The target is an SCP domain-containing protein from Adineta steineri.

Target sequence: MIHYDDDNDDDEEDDDDEDEGAQRCAEQMARTGKLEHSPAEMRNLGRQTLGENFSASFQSELTGEKMVRKWMKEGKRYMFGFDGRKDTENFTQSVWQASREIGVGRARSEDGNWWYGVVVFDPPGNIPNQYSNNVFLPADKA

Starting binder sequence: RRPRVRRAEVDAPPLADAEPLDEFVFDDDAPDGAAQAYSFDGAAYFYRKRDGRTERLVIDFDDDQ

The two are predicted to dock like this:
Amino acid sequence: MIHYDDDNDDDEEDDDDEDEGAQRCAEQMARTGKLEHSPAEMRNLGRQTLGENFSASFQSELTGEKMVRKWMKEGKRYMFGFDGRKDTENFTQSVWQASREIGVGRARSEDGNWWYGVVVFDPPGNIPNQYSNNVFLPADKA
Amino acid sequence: RRPRVRRAEVDAPPLADAEPLDEFVFDDDAPDGAAQAYSFDGAAYFYRKRDGRTERLVIDFDDDQ
């Protein structure tokens, strides 16, 4: 079999597998219209199920700034020193010290009205009993 | 189309040009690995200092610009 590869730019080696996982997750959310954690199999890269943050936006474009702004706002509800809850999980995963790499994906619903964004995290965060070592109290939080 | 993944480079935008994404602020005494989030030009950046190095992660979907 003769292969032809005439692309002049090599893809930079980086987080392609993580991006493919995040993109599949976003596309599934866009197809189902359900804003919920993707199946663990969809986020597994053969060693560990990745952490997952997600967001959606109606009609207006969902950008990285918009997603992270929403996720960081959850920090106002988080009780530092304690395990997180579902309503703070995007915040704690975002700042999770042990998570070092991410993959990002975004998709629109078929009718074009919804944007869905997903970020996956490797290693995963939000592990029970590990929050105090991974989520730090800021100096000026009142 | 595959979204572009961008790792933070050494030459990421200066923090003076970025906006904090929350009121969480760490000073020079921040714990190793504490993360701060900023926005610049529609992207989000996480910065953290670890073992004397600055790690940067970028969340951006804007490959049409």

All structures and effects described here come from computational prediction, and none has been confirmed by experiment.

Round 1 applies Arg7Lys/Ala44Ser to the starting binder, the initial reference, and is predicted to diminish binding sharply. In the reference, loop residue Arg7 forms a salt bridge with target Glu101, and Ala44, on the second strand, rests against target Val68. The variant has no reliable placement on the target. Lysine keeps the charge with a different geometry and serine adds polarity beside a hydrophobic residue, but either could be responsible.

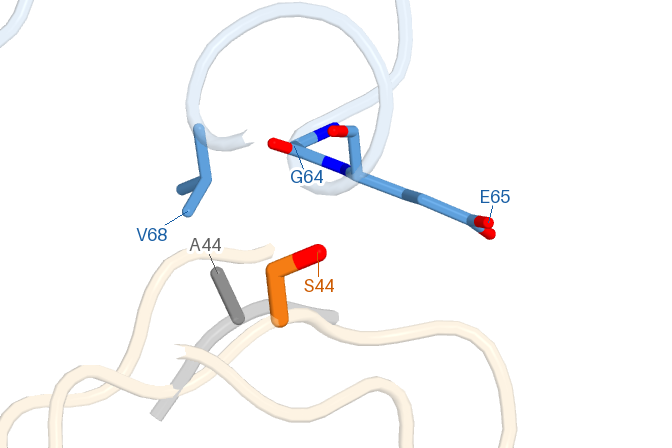
Ala44Ser near target Gly64, Glu65 and Val68, with the old side chain gray, the new one orange and target residues blue. Throughout, dashed lines are the polar contacts of just the one model drawn; the text goes by what most predictions agree on, which may be fewer bonds.

In round 2, Ala35Phe/Ala44Tyr/Ile59His is predicted to diminish binding greatly, and the complex cannot be modelled with confidence. The original side chains all make nonpolar contacts with the target: Ala35 with Val95, Ala44 with Val68, and Ile59 with Ile102, Val104 and Val119. Aromatic rings may not fit where the alanines sit, and histidine is a polar substitute for isoleucine.

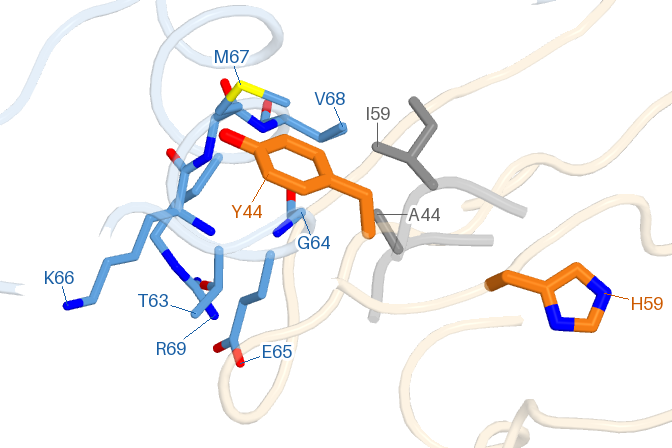
Ala44Tyr/Ile59His overlaid on the reference pose, with target residues Thr63 through Arg69.

Round 3 brings Asp22Met/Phe46Leu, with a large predicted boost to binding. Loop residue 22 keeps its contact with target Met72 and, as methionine, also reaches Phe91, a patch that plausibly prefers a nonpolar chain to a carboxylate. Leu46, on the second strand, retains target Val68 and Ser94 but gives up Met72. The pose shifts: binder Arg6 gains a salt bridge to target Asp19 and a backbone hydrogen bond to Ile102, while binder Pro31 and Ala34 leave target Phe136. This variant becomes the reference.

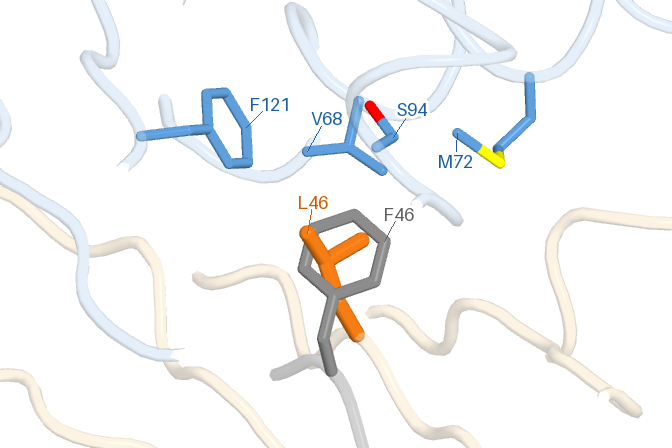
Phe46Leu with target Val68, Met72, Ser94 and Phe121.

Ala8Leu/Met22Asp/Val25Arg, in round 4, is predicted to diminish binding. Leu8 contacts target Arg100 just as alanine does. Restoring Asp22 forfeits the packing on target Met72 and Phe91, while Arg25 loses valine's backbone hydrogen bond to target Asp140 and its contact with Ala142. The loss fits a nonpolar preference at position 22, though position 25 may share the blame.

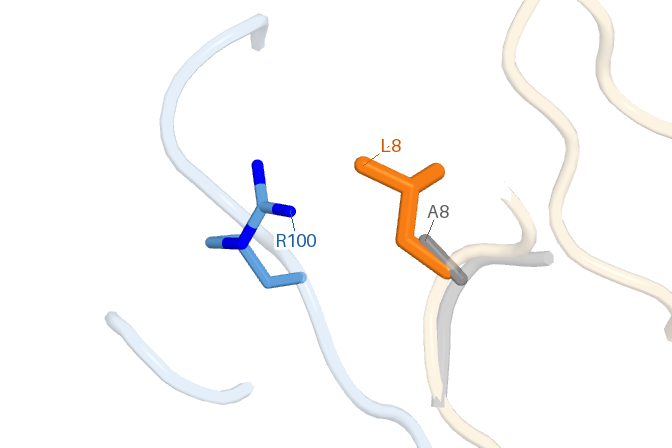
Ala8Leu beside target Arg100.

For round 5, Glu19Asp/Lys49Leu/Phe61Glu, predicted binding is greatly diminished and no dependable pose emerges. In the reference, Glu19 pairs with target Arg69, and the Lys49 backbone bonds to target Gln97. Loop residue Phe61 lies against target Thr63, Met67, Val104, Gly105 and Arg106. Replacing that broadly packed ring with a charge seems the likeliest cause.

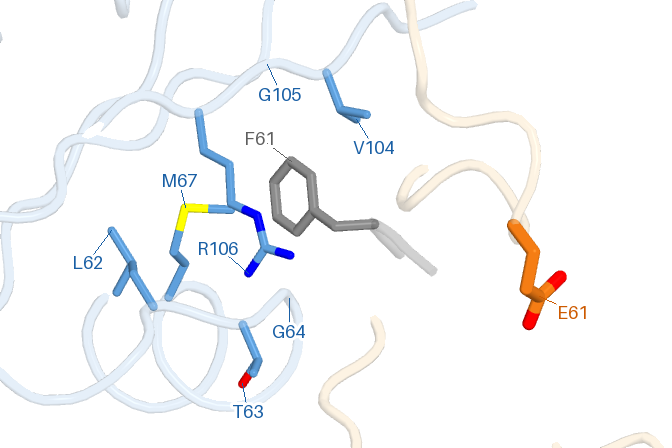
Phe61Glu overlaid on the reference pose, among target Leu62, Thr63, Gly64, Met67, Val104, Gly105 and Arg106.

Round 6 combines Gly33His/Ile59Phe/Phe61Asp and is predicted to diminish binding severely, leaving the binder's placement uncertain. Gly33 only grazes the target, whereas Ile59, on the third strand, packs against target Ile102 and Val119. Phenylalanine may be the wrong shape there, and an acid again replaces the ring at position 61.

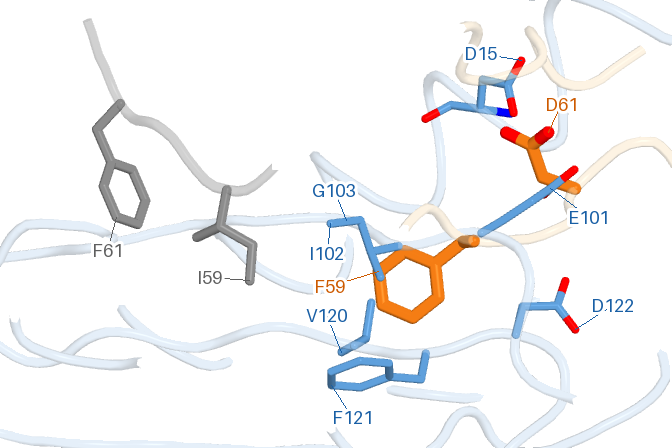
Ile59Phe/Phe61Asp overlaid on the reference pose, with target Asp15, Glu101 to Gly103 and Val120 to Asp122.

With Arg4Ala/Glu55Ser, round 7 is predicted to diminish binding. Position 4 only brushes the target's acidic N-terminal stretch in either form, but Ser55 cannot keep the salt bridge from Glu55 to target Arg100. The pose also moves, with binder Arg7 replacing Arg6 against target Asp19 and Ile102. Both substitutions remove charges that complement the nearby target surface, which may explain the decline.

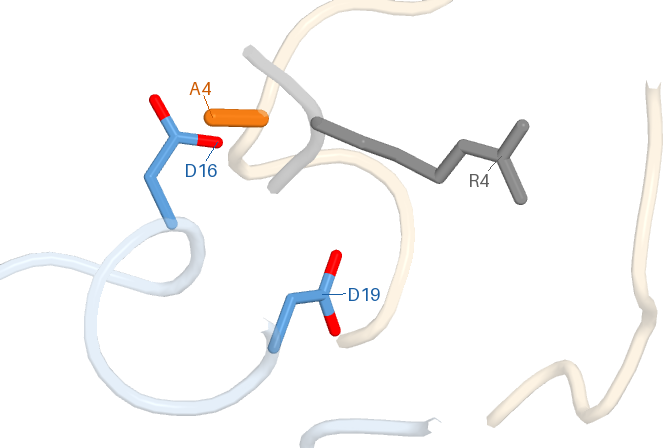
Arg4Ala near target Asp16 and Asp19.

Predicted binding is diminished in round 8, Val5Ile/Ala37Met. Position 5 loses a marginal contact with target Asp15. On the first strand, Met37 keeps alanine's contact with target Met72 and extends to Val68, but binder Leu21 and Leu46 lose that same valine. The longer chain appears to displace its neighbors from existing packing.

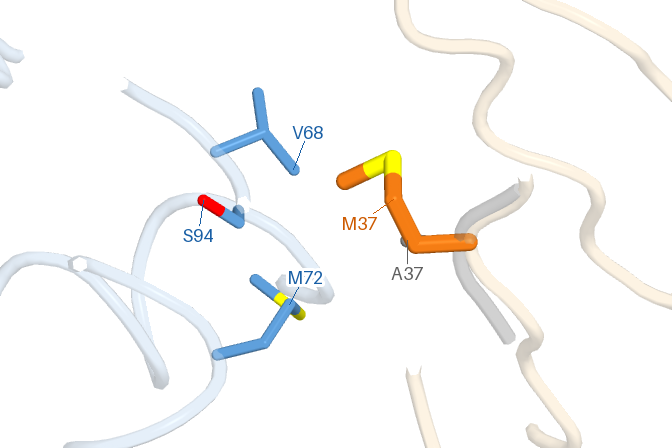
Ala37Met with target Val68, Met72 and Ser94.

Round 9 tests Val5Met/Phe24Asp/Arg48Gln, which is predicted to diminish binding. Met5 gains packing on target Glu101 and Ile102, while Asp24 keeps target Pro138 but loses Asp140 and Lys141. Arg48, on the second strand, hydrogen-bonds to the target backbone at Ser94, Trp96 and Ser99; glutamine instead bonds to Val95 and touches Gln97. Arginine's reach and multiple donors probably suit this stretch of backbone better.

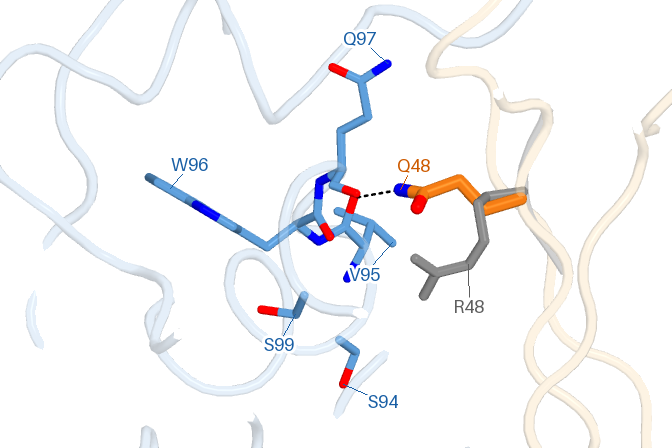
Arg48Gln with target Ser94, Val95, Trp96, Gln97 and Ser99.

In round 10, Arg7Val/Ala44Leu, predicted binding is steeply diminished, with no credible pose. Valine cannot form Arg7's salt bridge to target Glu101, and leucine adds bulk against target Val68. Serine, tyrosine and leucine are all larger than Ala44, so tight space is a consistent explanation, although none is tested alone.

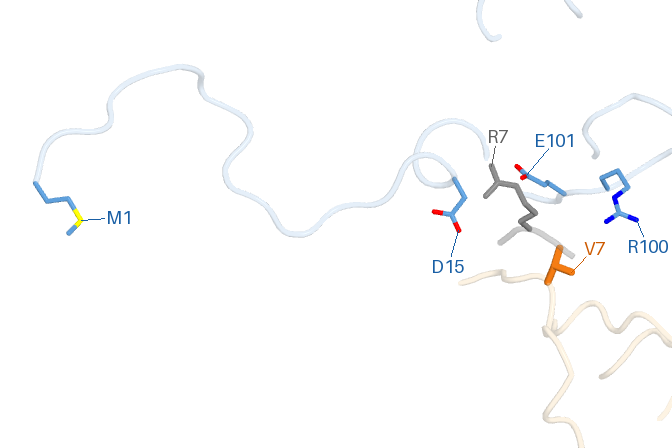
Arg7Val with target Met1, Asp15, Arg100 and Glu101.

Gly42Pro/Leu57Phe follows in round 11 and is predicted to diminish binding greatly. The backbone of loop residue Gly42 hydrogen-bonds to target Gly64 and Glu65, and Leu57 packs on target Ile102. The variant cannot be placed reliably. Proline lacks an amide hydrogen and restricts the backbone, so it could disrupt the loop's bonds, while phenylalanine may crowd the target strand.

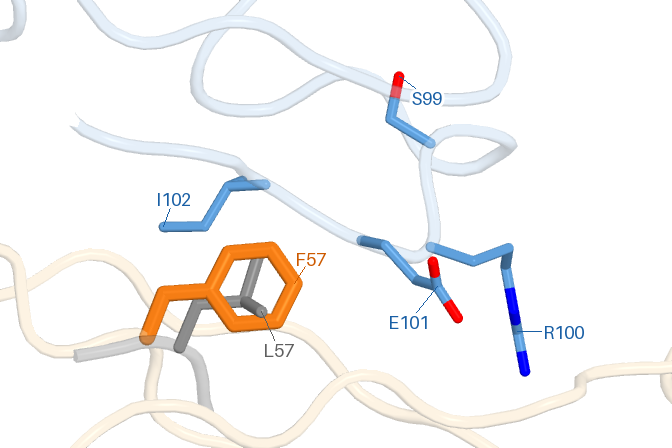
Leu57Phe beside target Ser99, Arg100, Glu101 and Ile102.

Round 12 introduces Ser39Ala/Gly42Asp and is predicted to boost binding. Ala39 rests on target Glu65 as serine does. Asp42 preserves the backbone bonds to target Gly64 and Glu65 and adds contact with Thr63, so position 42 can accept a side chain. Binder Glu19 also no longer sits close to the like-charged target Glu65. The added contact and reduced repulsion may both help, and the pair is carried into the new reference.

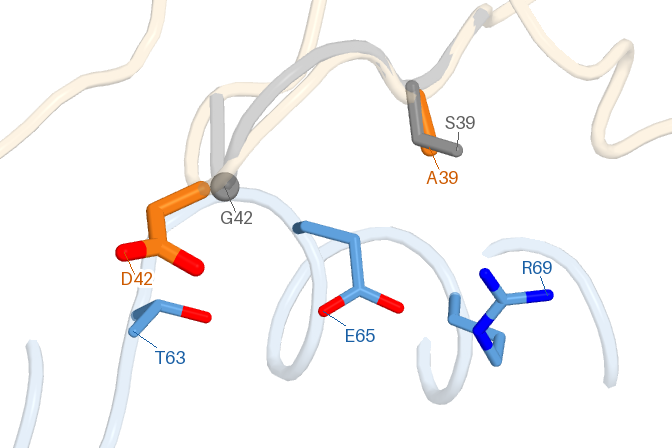
Ser39Ala/Gly42Asp with target Thr63, Glu65 and Arg69.

Arg1Glu/Lys49Met/Phe61Ile, in round 13, is predicted to diminish binding. Glu1 loses a faint contact with target Glu20, and Met49 retains the backbone bond to target Gln97. Ile61 fills much of phenylalanine's site, gaining target Leu62 and losing Gly105, but binder Ile59 leaves target Ile102. Unlike the variants with acids at position 61, this one keeps a defined pose, suggesting that hydrophobic character matters there.

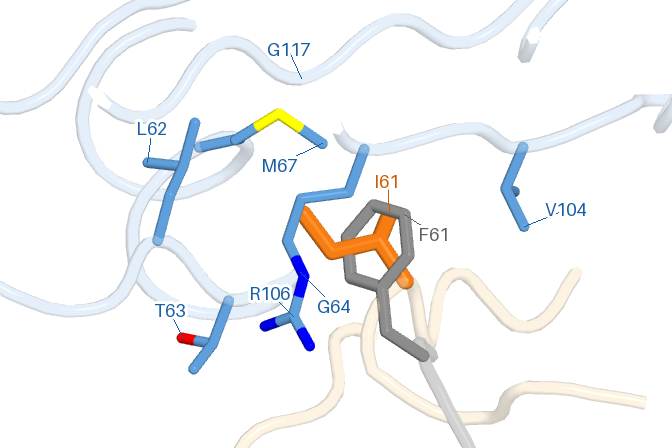
Phe61Ile among target Leu62, Thr63, Gly64, Met67, Val104, Arg106 and Gly117.

Round 14 pairs Arg4Met/Ala37Phe, and predicted binding is diminished. Met4 loses arginine's backbone bond to target Asp17. Phe37 spreads over target Val68, Met72 and Ser94, yet binder Arg6 loses its salt bridge to target Asp19 and binder Ala8 detaches from target Arg100. As with methionine, extra bulk at position 37 comes with losses elsewhere, though removing Arg4 could also account for these.

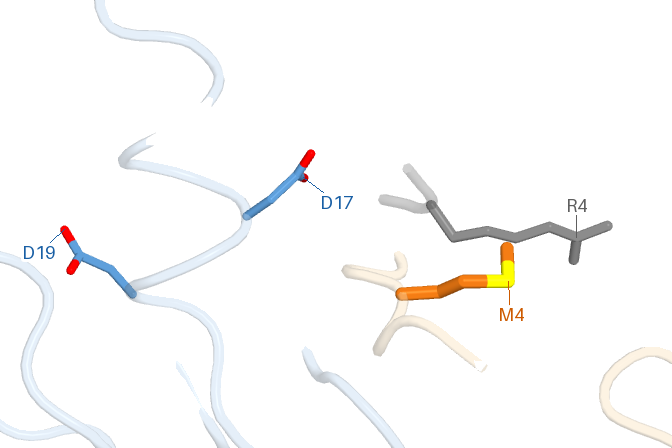
Arg4Met near target Asp17 and Asp19.

For round 15, Arg1His/Phe24Asn/Ile59Lys is predicted to diminish binding drastically, and no trustworthy complex results. Arg1 is peripheral, and Phe24 lies against target Pro138 and Lys141. Lys59 would put a charge against target Ile102 and Val119, probably the most costly change. Together with the histidine and phenylalanine variants, this suggests that position 59 needs a compact aliphatic side chain.

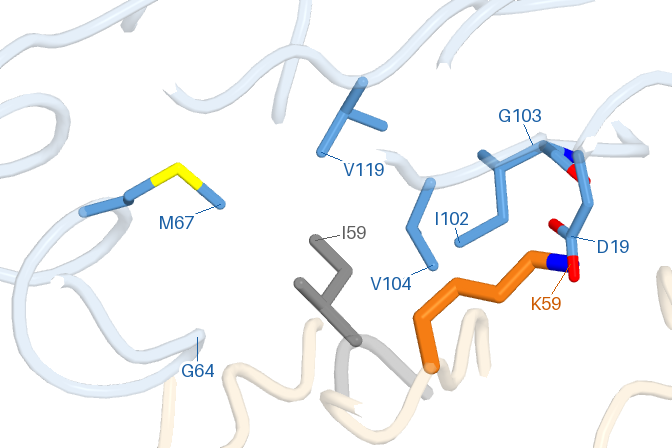
Ile59Lys overlaid on the reference pose, with target Asp19, Gly64, Met67, Ile102, Gly103, Val104 and Val119.

In round 16, Ala8Leu/Val25Glu is predicted to diminish binding. Leu8 again leaves the contacts with target Arg100 unchanged. Glu25 loses valine's packing and backbone bond at target Asp140, and binder Arg4 lets go of target Asp17. Either charge at position 25 loses contact with the target's C-terminal tail, but both are tested alongside Leu8, so a cost from leucine cannot be excluded.

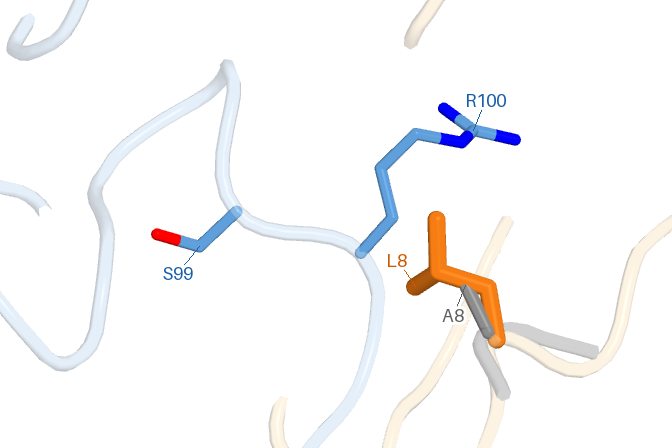
Ala8Leu beside target Ser99 and Arg100.

Round 17, Arg7Phe/Glu23Leu/Leu46Met, is predicted to diminish binding heavily, leaving the pose unresolved. In the reference, Glu23 bonds through its backbone to target Ala142, and Leu46 touches target Ser94. Phenylalanine removes Arg7's salt bridge to target Glu101. Every variant replacing Arg7 fares this badly, even with lysine, which points to arginine specifically without isolating its effect.

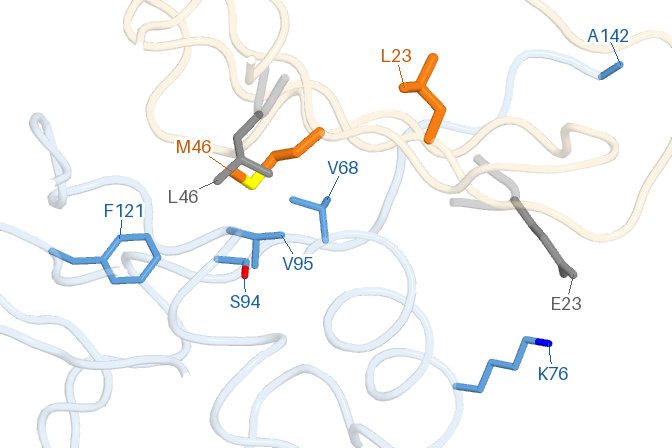
Glu23Leu/Leu46Met with target Val68, Lys76, Ser94, Val95, Phe121 and Ala142.

With Phe24Gly/Phe40Leu/Asp63Pro, round 18 is predicted to boost binding. Gly24 gives up most of the ring's contact with the target tail, residue 40 has no stable target contact in either form, and residue 63 still only skims target Arg106. The gains lie elsewhere: binder Met22 reaches target Val95, binder Ile59 reaches target Val68, and the backbone of binder Gln65 bonds to target Arg106. The substituted residues' own contacts do not explain the improvement. This variant becomes the reference.

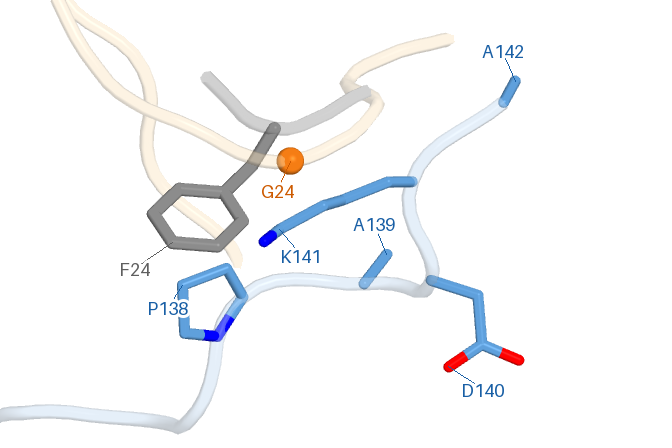
Phe24Gly near target residues Pro138 through Ala142.

Round 19 makes Arg6Gln/Ala39Val and is predicted to leave binding essentially unchanged. Gln6 loses the salt bridge to target Asp19 and the contact with Val104, but keeps its packing and backbone bond at Ile102. Val39 still rests on target Glu65. The Arg6 charge therefore looks dispensable, unless valine compensates, and the reference stays.

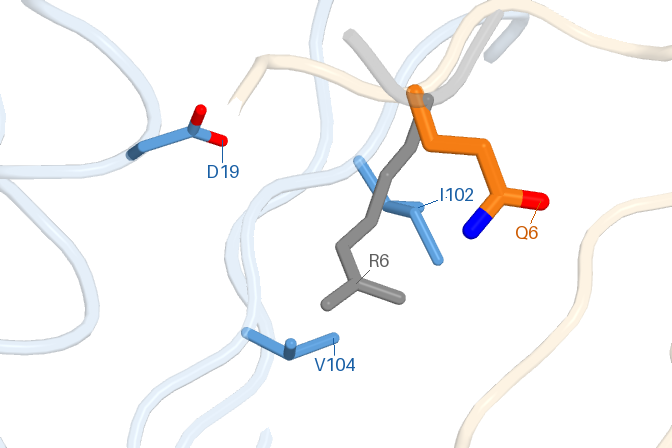
Arg6Gln with target Asp19, Ile102 and Val104.

The best design overall comes from round 18 and carries Asp22Met/Phe24Gly/Ser39Ala/Phe40Leu/Gly42Asp/Phe46Leu/Asp63Pro. Its interface is modelled with confidence, and its predicted binding is far stronger than that of the starting binder.

Final binder sequence: RRPRVRRAEVDAPPLADAEPLMEGVFDDDAPDGAAQAYALDDAAYLYRKRDGRTERLVIDFDPDQ

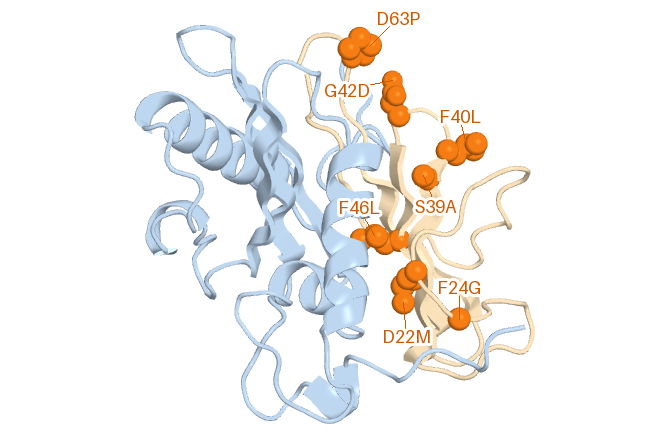
The whole final complex, with the target pale blue, the binder pale orange and side chains that differ from the start as orange spheres.

The predictions favor a binder that covers this target's hydrophobic patches with closely fitted side chains. Binder Leu57, Ile59 and Phe61 cover the target strand around Ile102 and Val104, with aliphatic residues preferred at the first two and a large nonpolar one at the third. Against the target helices bearing Val68, Met72, Phe91, Ser94 and Val95, the preferred binder arrangement is Leu21, Met22 and Leu46 alongside small alanines at 35, 37 and 44.

Around this core, the models favor binder Arg7 paired with target Glu101, binder Glu55 with target Arg100, and binder Arg48 bonding to the target backbone at Trp96 and Ser99. Binder position 42 should keep its backbone bonds to target Gly64 and Glu65, as aspartate does. The binder's Phe24 ring and Arg6 charge appear expendable. The changes to avoid are charges at binder positions 25, 59 and 61, an acid at 22, added bulk at 37 and 44, proline at 42, and replacement of Arg7. Each of these preferences is inferred from substitutions made in combination.